Side-chain replacements in a minibinder for a Bacillaceae transposase/invertase

The starting design is a 67-residue helical minibinder that rests its second and third helices against a Bacillaceae transposase/invertase of the TIGR01784 family. The target sequence may represent a single domain of that protein.

Target: MMEKIDNLPEGEKEVVLQLPNSYFEKGKQKGIEEGMERGIEKGKQEGIKKRNQEVALKLIAKGIPISEIAEITELSQEEIKKLAVD

Starting binder: SSSEAKKLAALRKEFKNLIEAAADDDDDDDDDDDKILILGDILLPIVEGTDNPKVLAKAIKILKKSS

Modelled complex:
Amino acid sequence: MMEKIDNLPEGEKEVVLQLPNSYFEKGKQKGIEEGMERGIEKGKQEGIKKRNQEVALKLIAKGIPISEIAEITELSQEEIKKLAVD
Amino acid sequence: SSSEAKKLAALRKEFKNLIEAAADDDDDDDDDDDKILILGDILLPIVEGTDNPKVLAKAIKILKKSS
Repeated sequence: MMEKIDNLPEGEKEVVLQLPNSYFEKGKQKGIEEGMERGIEKGKQEGIKKRNQEVALKLIAKGIPISEIAEITELSQEEIKKLAVD
Repeated sequence: SSSEAKKLAALRKEFKNLIEAAADDDDDDDDDDDKILILGDILLPIVEGTDNPKVLAKAIKILKKSS
């Protein structure tokens, strides 16, 4: 016997596949989909932030005031000052 | 939100019109057109990706100041 809990009679393998897929699978699938969407969104936001930092560096080099760079890139003025020093 | 989307589209169009106008006039001796093209290229990724109309308005203002 495998180490998994046996919640169903042994001869009912097809019923197990159908029942978990129709009830349990719906809850599990929703959780997986929401987790993937959040991970993709977080990755997009991190990518957008890195792009904004690169734009900020270029704007600094062009002499744009840090307060205006912060408004455009949505970075804090402190973050922009750190980019300028590094 | 439908009103916001129209405002974003109008501001993006204004930004691109400024870039296109500078590109049409860059045959002259005016270095200010080169600054607009350079800044526009720098700002374009933000202009196309933002949902914030204040960001778009600032980008336009920076281009107008460089001309």

On binder helix 2, Ile38, Leu39, Ile42, Leu43 and Ile46 cover a patch formed by target Val55, Lys58, Leu59, Lys62, Ile72 and Thr73. On helix 3, binder Val55, Lys58 and Ile62 gather around target Ile72, close to the target's acidic Glu68, Glu71 and Glu74. Every structure and binding outcome here comes from computation, not experiment. All replacements are in the binder, and each variant is built on and compared with the current lead, initially the starting design.

1. What does Leu43Gln + Ala59Val do to the starting design? Predicted binding is greatly reduced. Binder Leu43 lies against target Leu59 and Ile72, and binder Ala59 grazes that isoleucine, but the variant cannot be placed reliably. A polar amide may suit this hydrophobic patch poorly, or valine may crowd it.

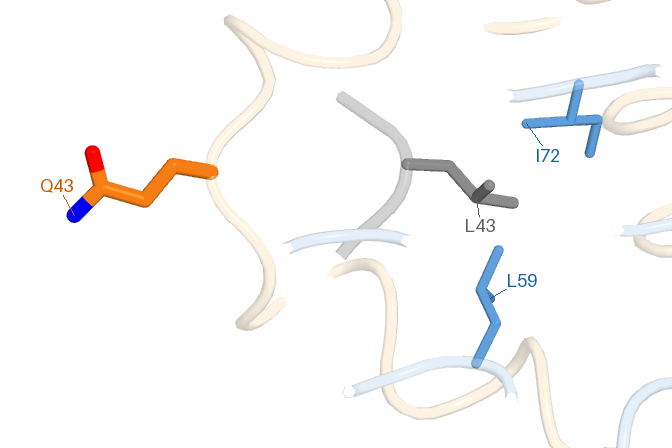
Leu43Gln is overlaid on the earlier design's pose beside target Leu59 and Ile72, with the old side chain gray, the new one orange and target residues blue. Each close-up shows one of several predicted models, with close polar atoms joined by dashes; some don't hold up in repeat predictions, and the text doesn't count them.

2. How does Ile46His + Asn52Glu fare? It is expected to hurt badly, and no dependable complex emerges. In the lead, binder Ile46 touches target Val55, Ile72 and Thr73, while binder Asn52 hydrogen-bonds to target Glu74. Histidine would bring polarity to a largely nonpolar contact, and glutamate would face another acid.

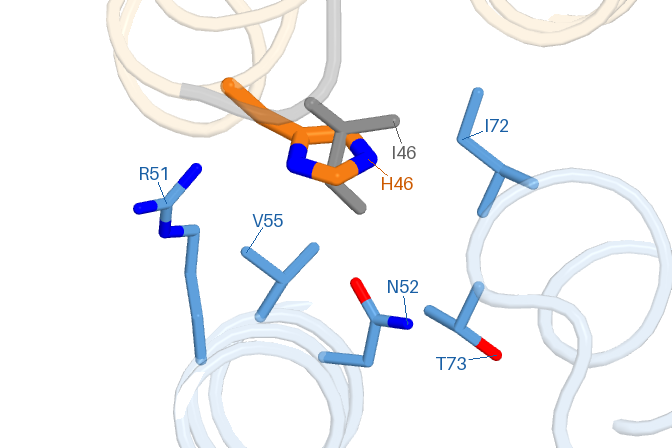
Ile46His is shown with target Arg51, Asn52, Val55, Ile72 and Thr73.

3. What follows from Leu18Ile + Lys65Arg? Predicted binding is essentially unchanged. Binder position 18, in helix 1, has no lasting target contact with either side chain. Arginine at binder position 65 keeps lysine's salt bridge to target Glu68, as suits an exchange of one positive group for another.

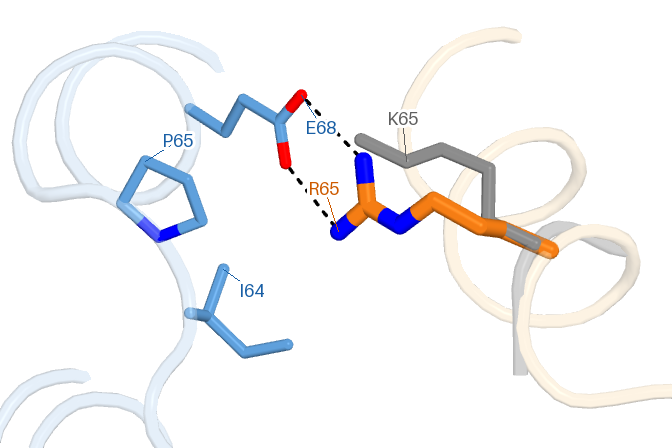
Lys65Arg is shown with target Ile64, Pro65 and Glu68.

4. Where does Ile19Val + Asp33Thr leave the design? Predicted binding stays about level. Neither binder position, in helices 1 and 2 respectively, steadily engages the target before or after, which probably explains why the smaller side chain and lost charge are tolerated.

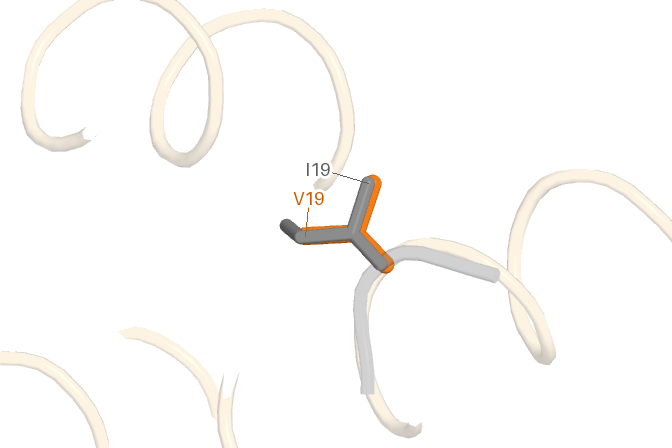
Ile19Val is shown with no target residue near enough to draw.

5. What is the effect of Val55His + Ile62His? Predicted binding is reduced. Binder position 55 stays against target Glu74 but exchanges its packing against target Ile72 for a hydrogen bond to that residue's backbone. Binder position 62 leaves target Ile64, touches target Glu68 and Ile72, and hydrogen-bonds to target Glu71. Meanwhile, binder Leu39 loses target Lys62, and binder Leu43 loses target Leu59 and Ile72. The new hydrogen bonds apparently do not repay the lost nonpolar contact.

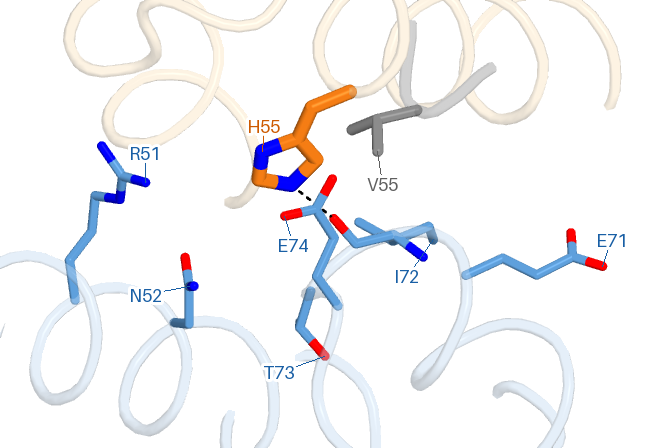
Val55His is shown with target Arg51, Asn52, Glu71, Ile72, Thr73 and Glu74.

6. How does Val55Phe + Lys58Phe compare with the current lead? Predicted binding falls sharply, and the binder's placement becomes uncertain. Both original helix 3 residues touch target Ile72, and binder Lys58 forms a salt bridge with target Glu71. Phenylalanine cannot supply that charge, and the rings may be too bulky here.

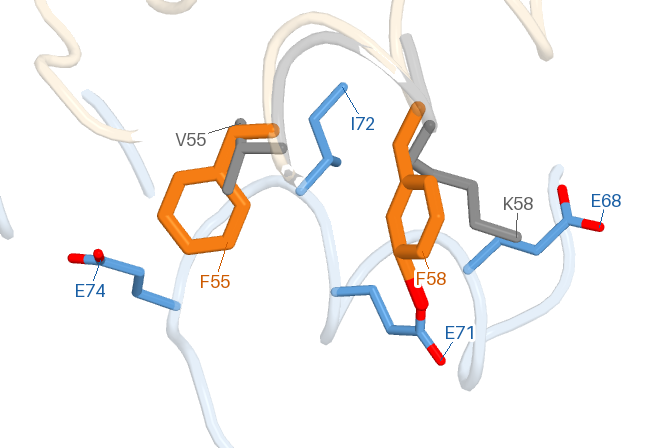
Val55Phe + Lys58Phe is shown with target Glu68, Glu71, Ile72 and Glu74.

7. What happens with Ile38Glu + Ala59Arg? The pair is expected to hurt severely. In the lead, binder Ile38 leans on target Lys62 and binder Ala59 just reaches target Ile72; the variant has no trustworthy bound arrangement. Glutamate could in principle pair with the lysine, but a long, charged arginine may fit poorly in alanine's space. Either replacement could be responsible.

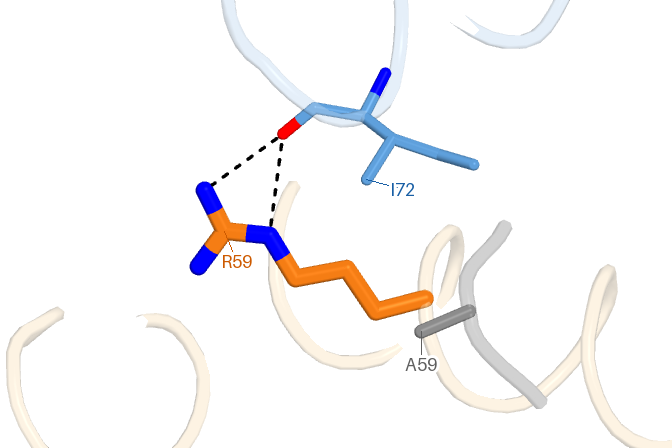
Ala59Arg is shown with target Ile72.

8. What comes of Ile38His + Leu43Met? Predicted binding is about the same. Binder His38 preserves the contact with target Lys62 and adds a hydrogen bond to it. Binder Met43 keeps target Leu59 but gives up target Ile72, while binder Ile42 gains target Val55. These shifts may offset one another, and the starting design remains the lead.

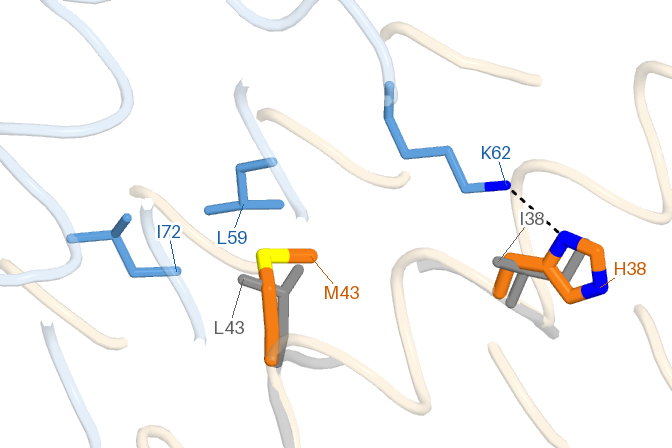
Ile38His + Leu43Met is shown with target Leu59, Lys62 and Ile72.

9. How does Leu43Met + Lys61Arg fare? Predicted binding is improved, and this variant becomes the current lead. Binder Met43 again retains target Leu59 without leucine's contact to target Ile72, and binder position 61 has no steady target partner as lysine or arginine. Flexible methionine may settle more comfortably, but the contacts do not explain the gain, and neither replacement is tested alone.

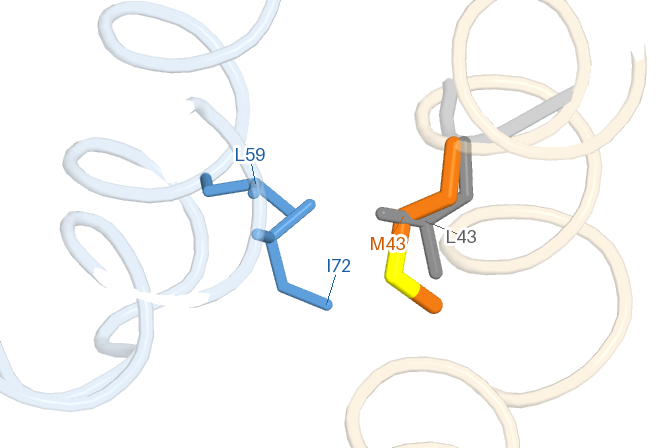
Leu43Met is shown with target Leu59 and Ile72.

10. What does Ala59Leu + Lys65Glu do? It greatly reduces predicted binding. Binder Leu59 meets target Ile72 more fully than alanine does, but binder Glu65 puts a negative charge beside target Glu68 in place of a salt bridge. Repulsion is a plausible cause, though the larger leucine may contribute.

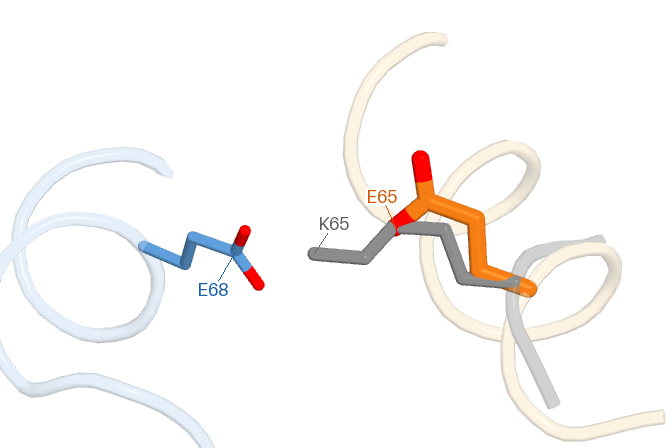
Lys65Glu is shown with target Glu68.

11. What follows from Ile42Ser + Val55Ala? A large loss of binding is predicted. Binder Ile42 spans target Lys58, Leu59 and Lys62, whereas serine reaches only the first. Binder Ala55 keeps target Ile72 but loses target Glu74. Binder Pro45 and Asn52 gain packing against target Val55 and Glu74 respectively, yet the lead's hydrogen bond from the Pro45 backbone to target Arg51 disappears. The smaller side chains probably bury too little surface.

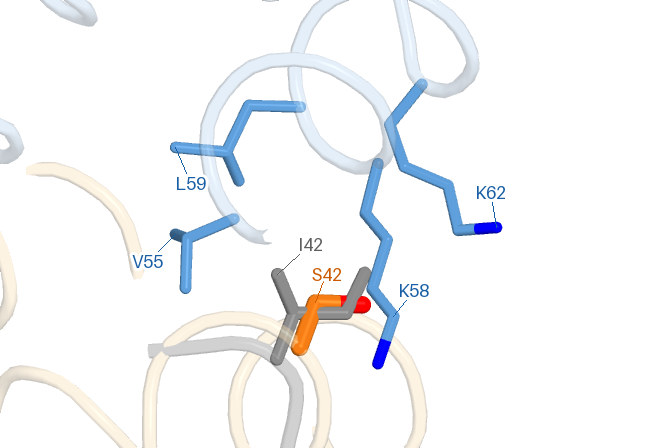
Ile42Ser is shown with target Val55, Lys58, Leu59 and Lys62.

12. How does the design respond to Ile42Gly + Lys65Tyr? Predicted binding is much reduced, with no reliable docking. Glycine removes the side chain covering target Lys58, Leu59 and Lys62 and may loosen binder helix 2, while neutral tyrosine cannot maintain the salt bridge to target Glu68.

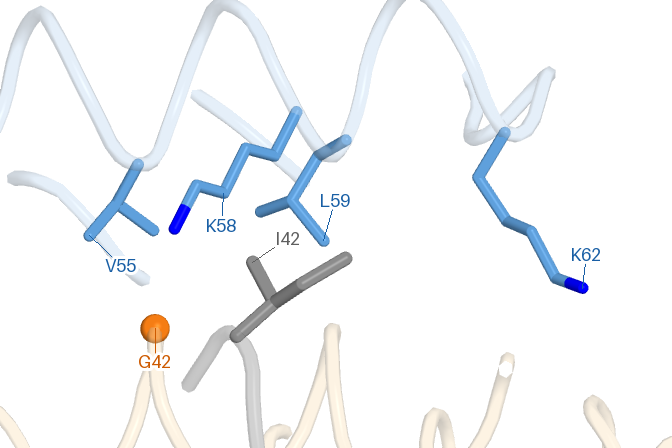
Ile42Gly is shown with target Val55, Lys58, Leu59 and Lys62.

13. What results from Pro45Tyr + Val55Lys? This is expected to hurt greatly, and the bound geometry is unresolved. Binder Pro45 nestles against target Arg51 and accepts its hydrogen bond through the backbone, a fit that tyrosine's ring could disturb. Lysine at binder position 55 might complement target Glu74, but could cover target Ile72 less well than compact valine.

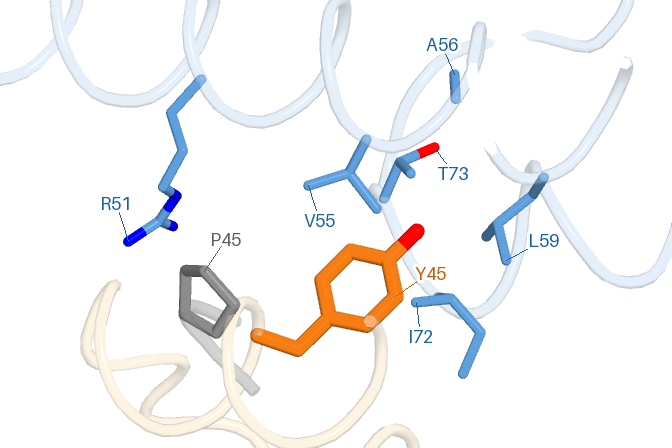
Pro45Tyr is overlaid on the earlier design's pose with target Arg51, Val55, Ala56, Leu59, Ile72 and Thr73.

14. Where does Lys35Arg + Lys65Arg leave the design? The pair is expected to help, and both replacements join the current lead. Binder position 35 makes no persistent target contact either way, and binder Arg65 preserves the salt bridge to target Glu68. The contacts offer no clear reason for the gain. Lys65Arg also appears in the neutral variant 3, so it cannot simply take the credit.

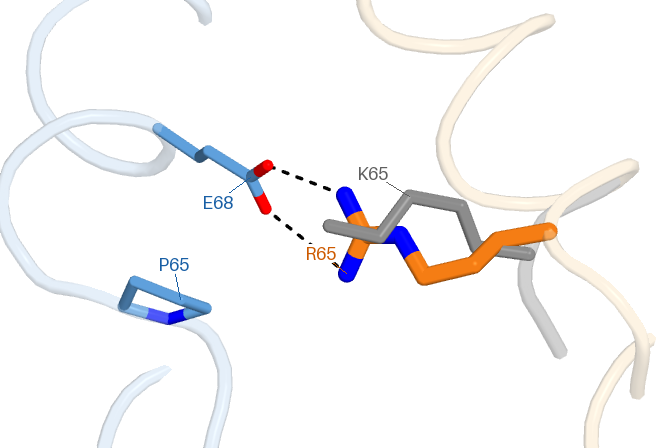
Lys65Arg is shown with target Pro65 and Glu68.

15. What is the effect of Gly49Trp + Ile62Phe? Predicted binding drops steeply. Binder Trp49, like glycine, only brushes target Arg51. Binder Phe62 keeps target Ile64 and Ile72 and adds target Glu68. However, binder Met43 shifts from target Leu59 to Ile72, binder Val55 loses target Ile72, and binder Pro45 loses its hydrogen bond to target Arg51. The added bulk seems to unsettle the surrounding fit.

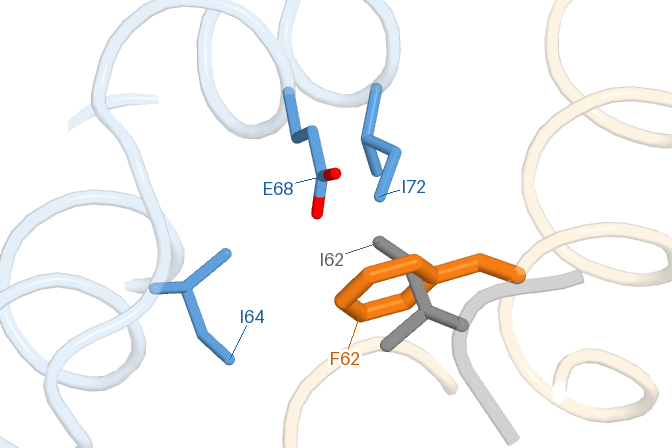
Ile62Phe is shown with target Ile64, Glu68 and Ile72.

16. How does Leu39Phe + Lys58Glu compare? Predicted binding is strongly reduced. Binder Phe39 adds target Leu59 to leucine's contacts with target Lys62 and Ile64, and binder Met43 gains target Ile72, though binder Ile38 loses target Lys62. In the lead, binder Lys58 forms salt bridges with target Glu68 and Glu71; glutamate instead sets a like charge beside them. That reversal probably outweighs any extra packing.

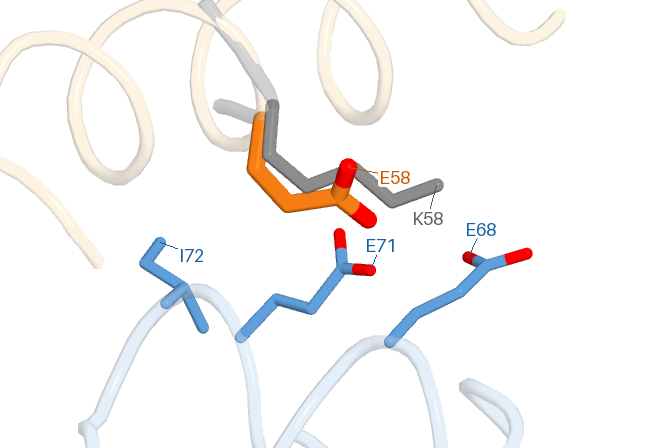
Lys58Glu is shown with target Glu68, Glu71 and Ile72.

17. What happens with Met43Val + Lys58Ile? It is expected to hurt substantially. Binder Val43 retains target Leu59 and adds target Ile72. Binder Ile58 still touches target Glu71 and Ile72 but forms no salt bridges, while binder Arg61 now pairs with target Glu68. The result suggests that this pairing cannot stand in for the lysine, although valine may carry its own cost.

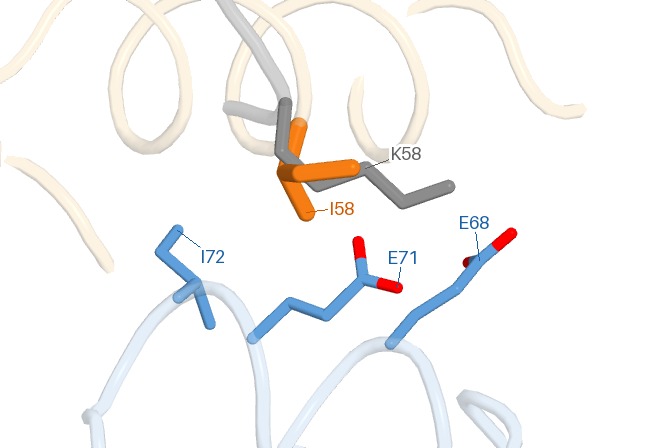
Lys58Ile is shown with target Glu68, Glu71 and Ile72.

The best design overall is variant 14, carrying Lys35Arg + Leu43Met + Lys61Arg + Lys65Arg. Its predicted binding is greatly improved over the start, and its interface is modelled with confidence.

Final binder: SSSEAKKLAALRKEFKNLIEAAADDDDDDDDDDDRILILGDIMLPIVEGTDNPKVLAKAIRILKRSS

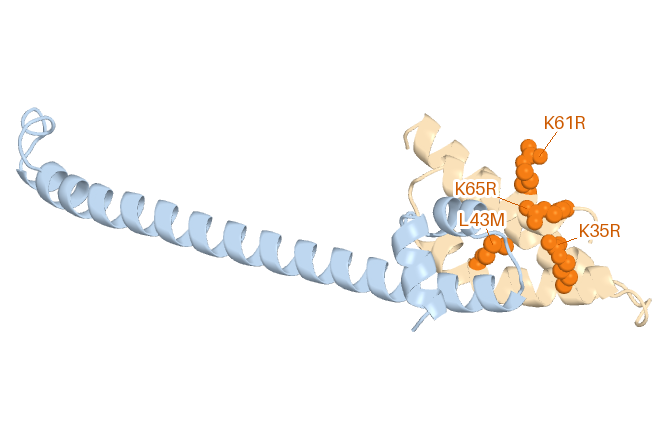
The final complex is shown with the target pale blue, the binder pale orange and the side chains that differ from the start as orange spheres.

For this target, the predictions favor a hydrophobic binder face with positive charge along one edge. On binder helix 2, that means Ile42 across target Lys58, Leu59 and Lys62, Met43 against target Leu59, and Ile46 over target Val55 and Ile72. Binder Ile38 and Leu39 flank target Lys62, with histidine apparently tolerated at position 38, and binder Pro45 meets target Arg51. Medium-sized aliphatic side chains at binder positions 55 and 62 suit the surface around target Ile72. The target's Glu68 and Glu71 are best matched by binder Lys58 and a basic residue at binder position 65, while binder Asn52 offers a neutral hydrogen-bond partner to target Glu74.

Because the replacements come in pairs, these individual preferences remain inferences. Taken together, the predictions disfavor acids facing the target's glutamates, loss of positive charge at binder positions 58 and 65, small or polar residues in the hydrophobic center, and bulky rings in place of its snug aliphatic side chains.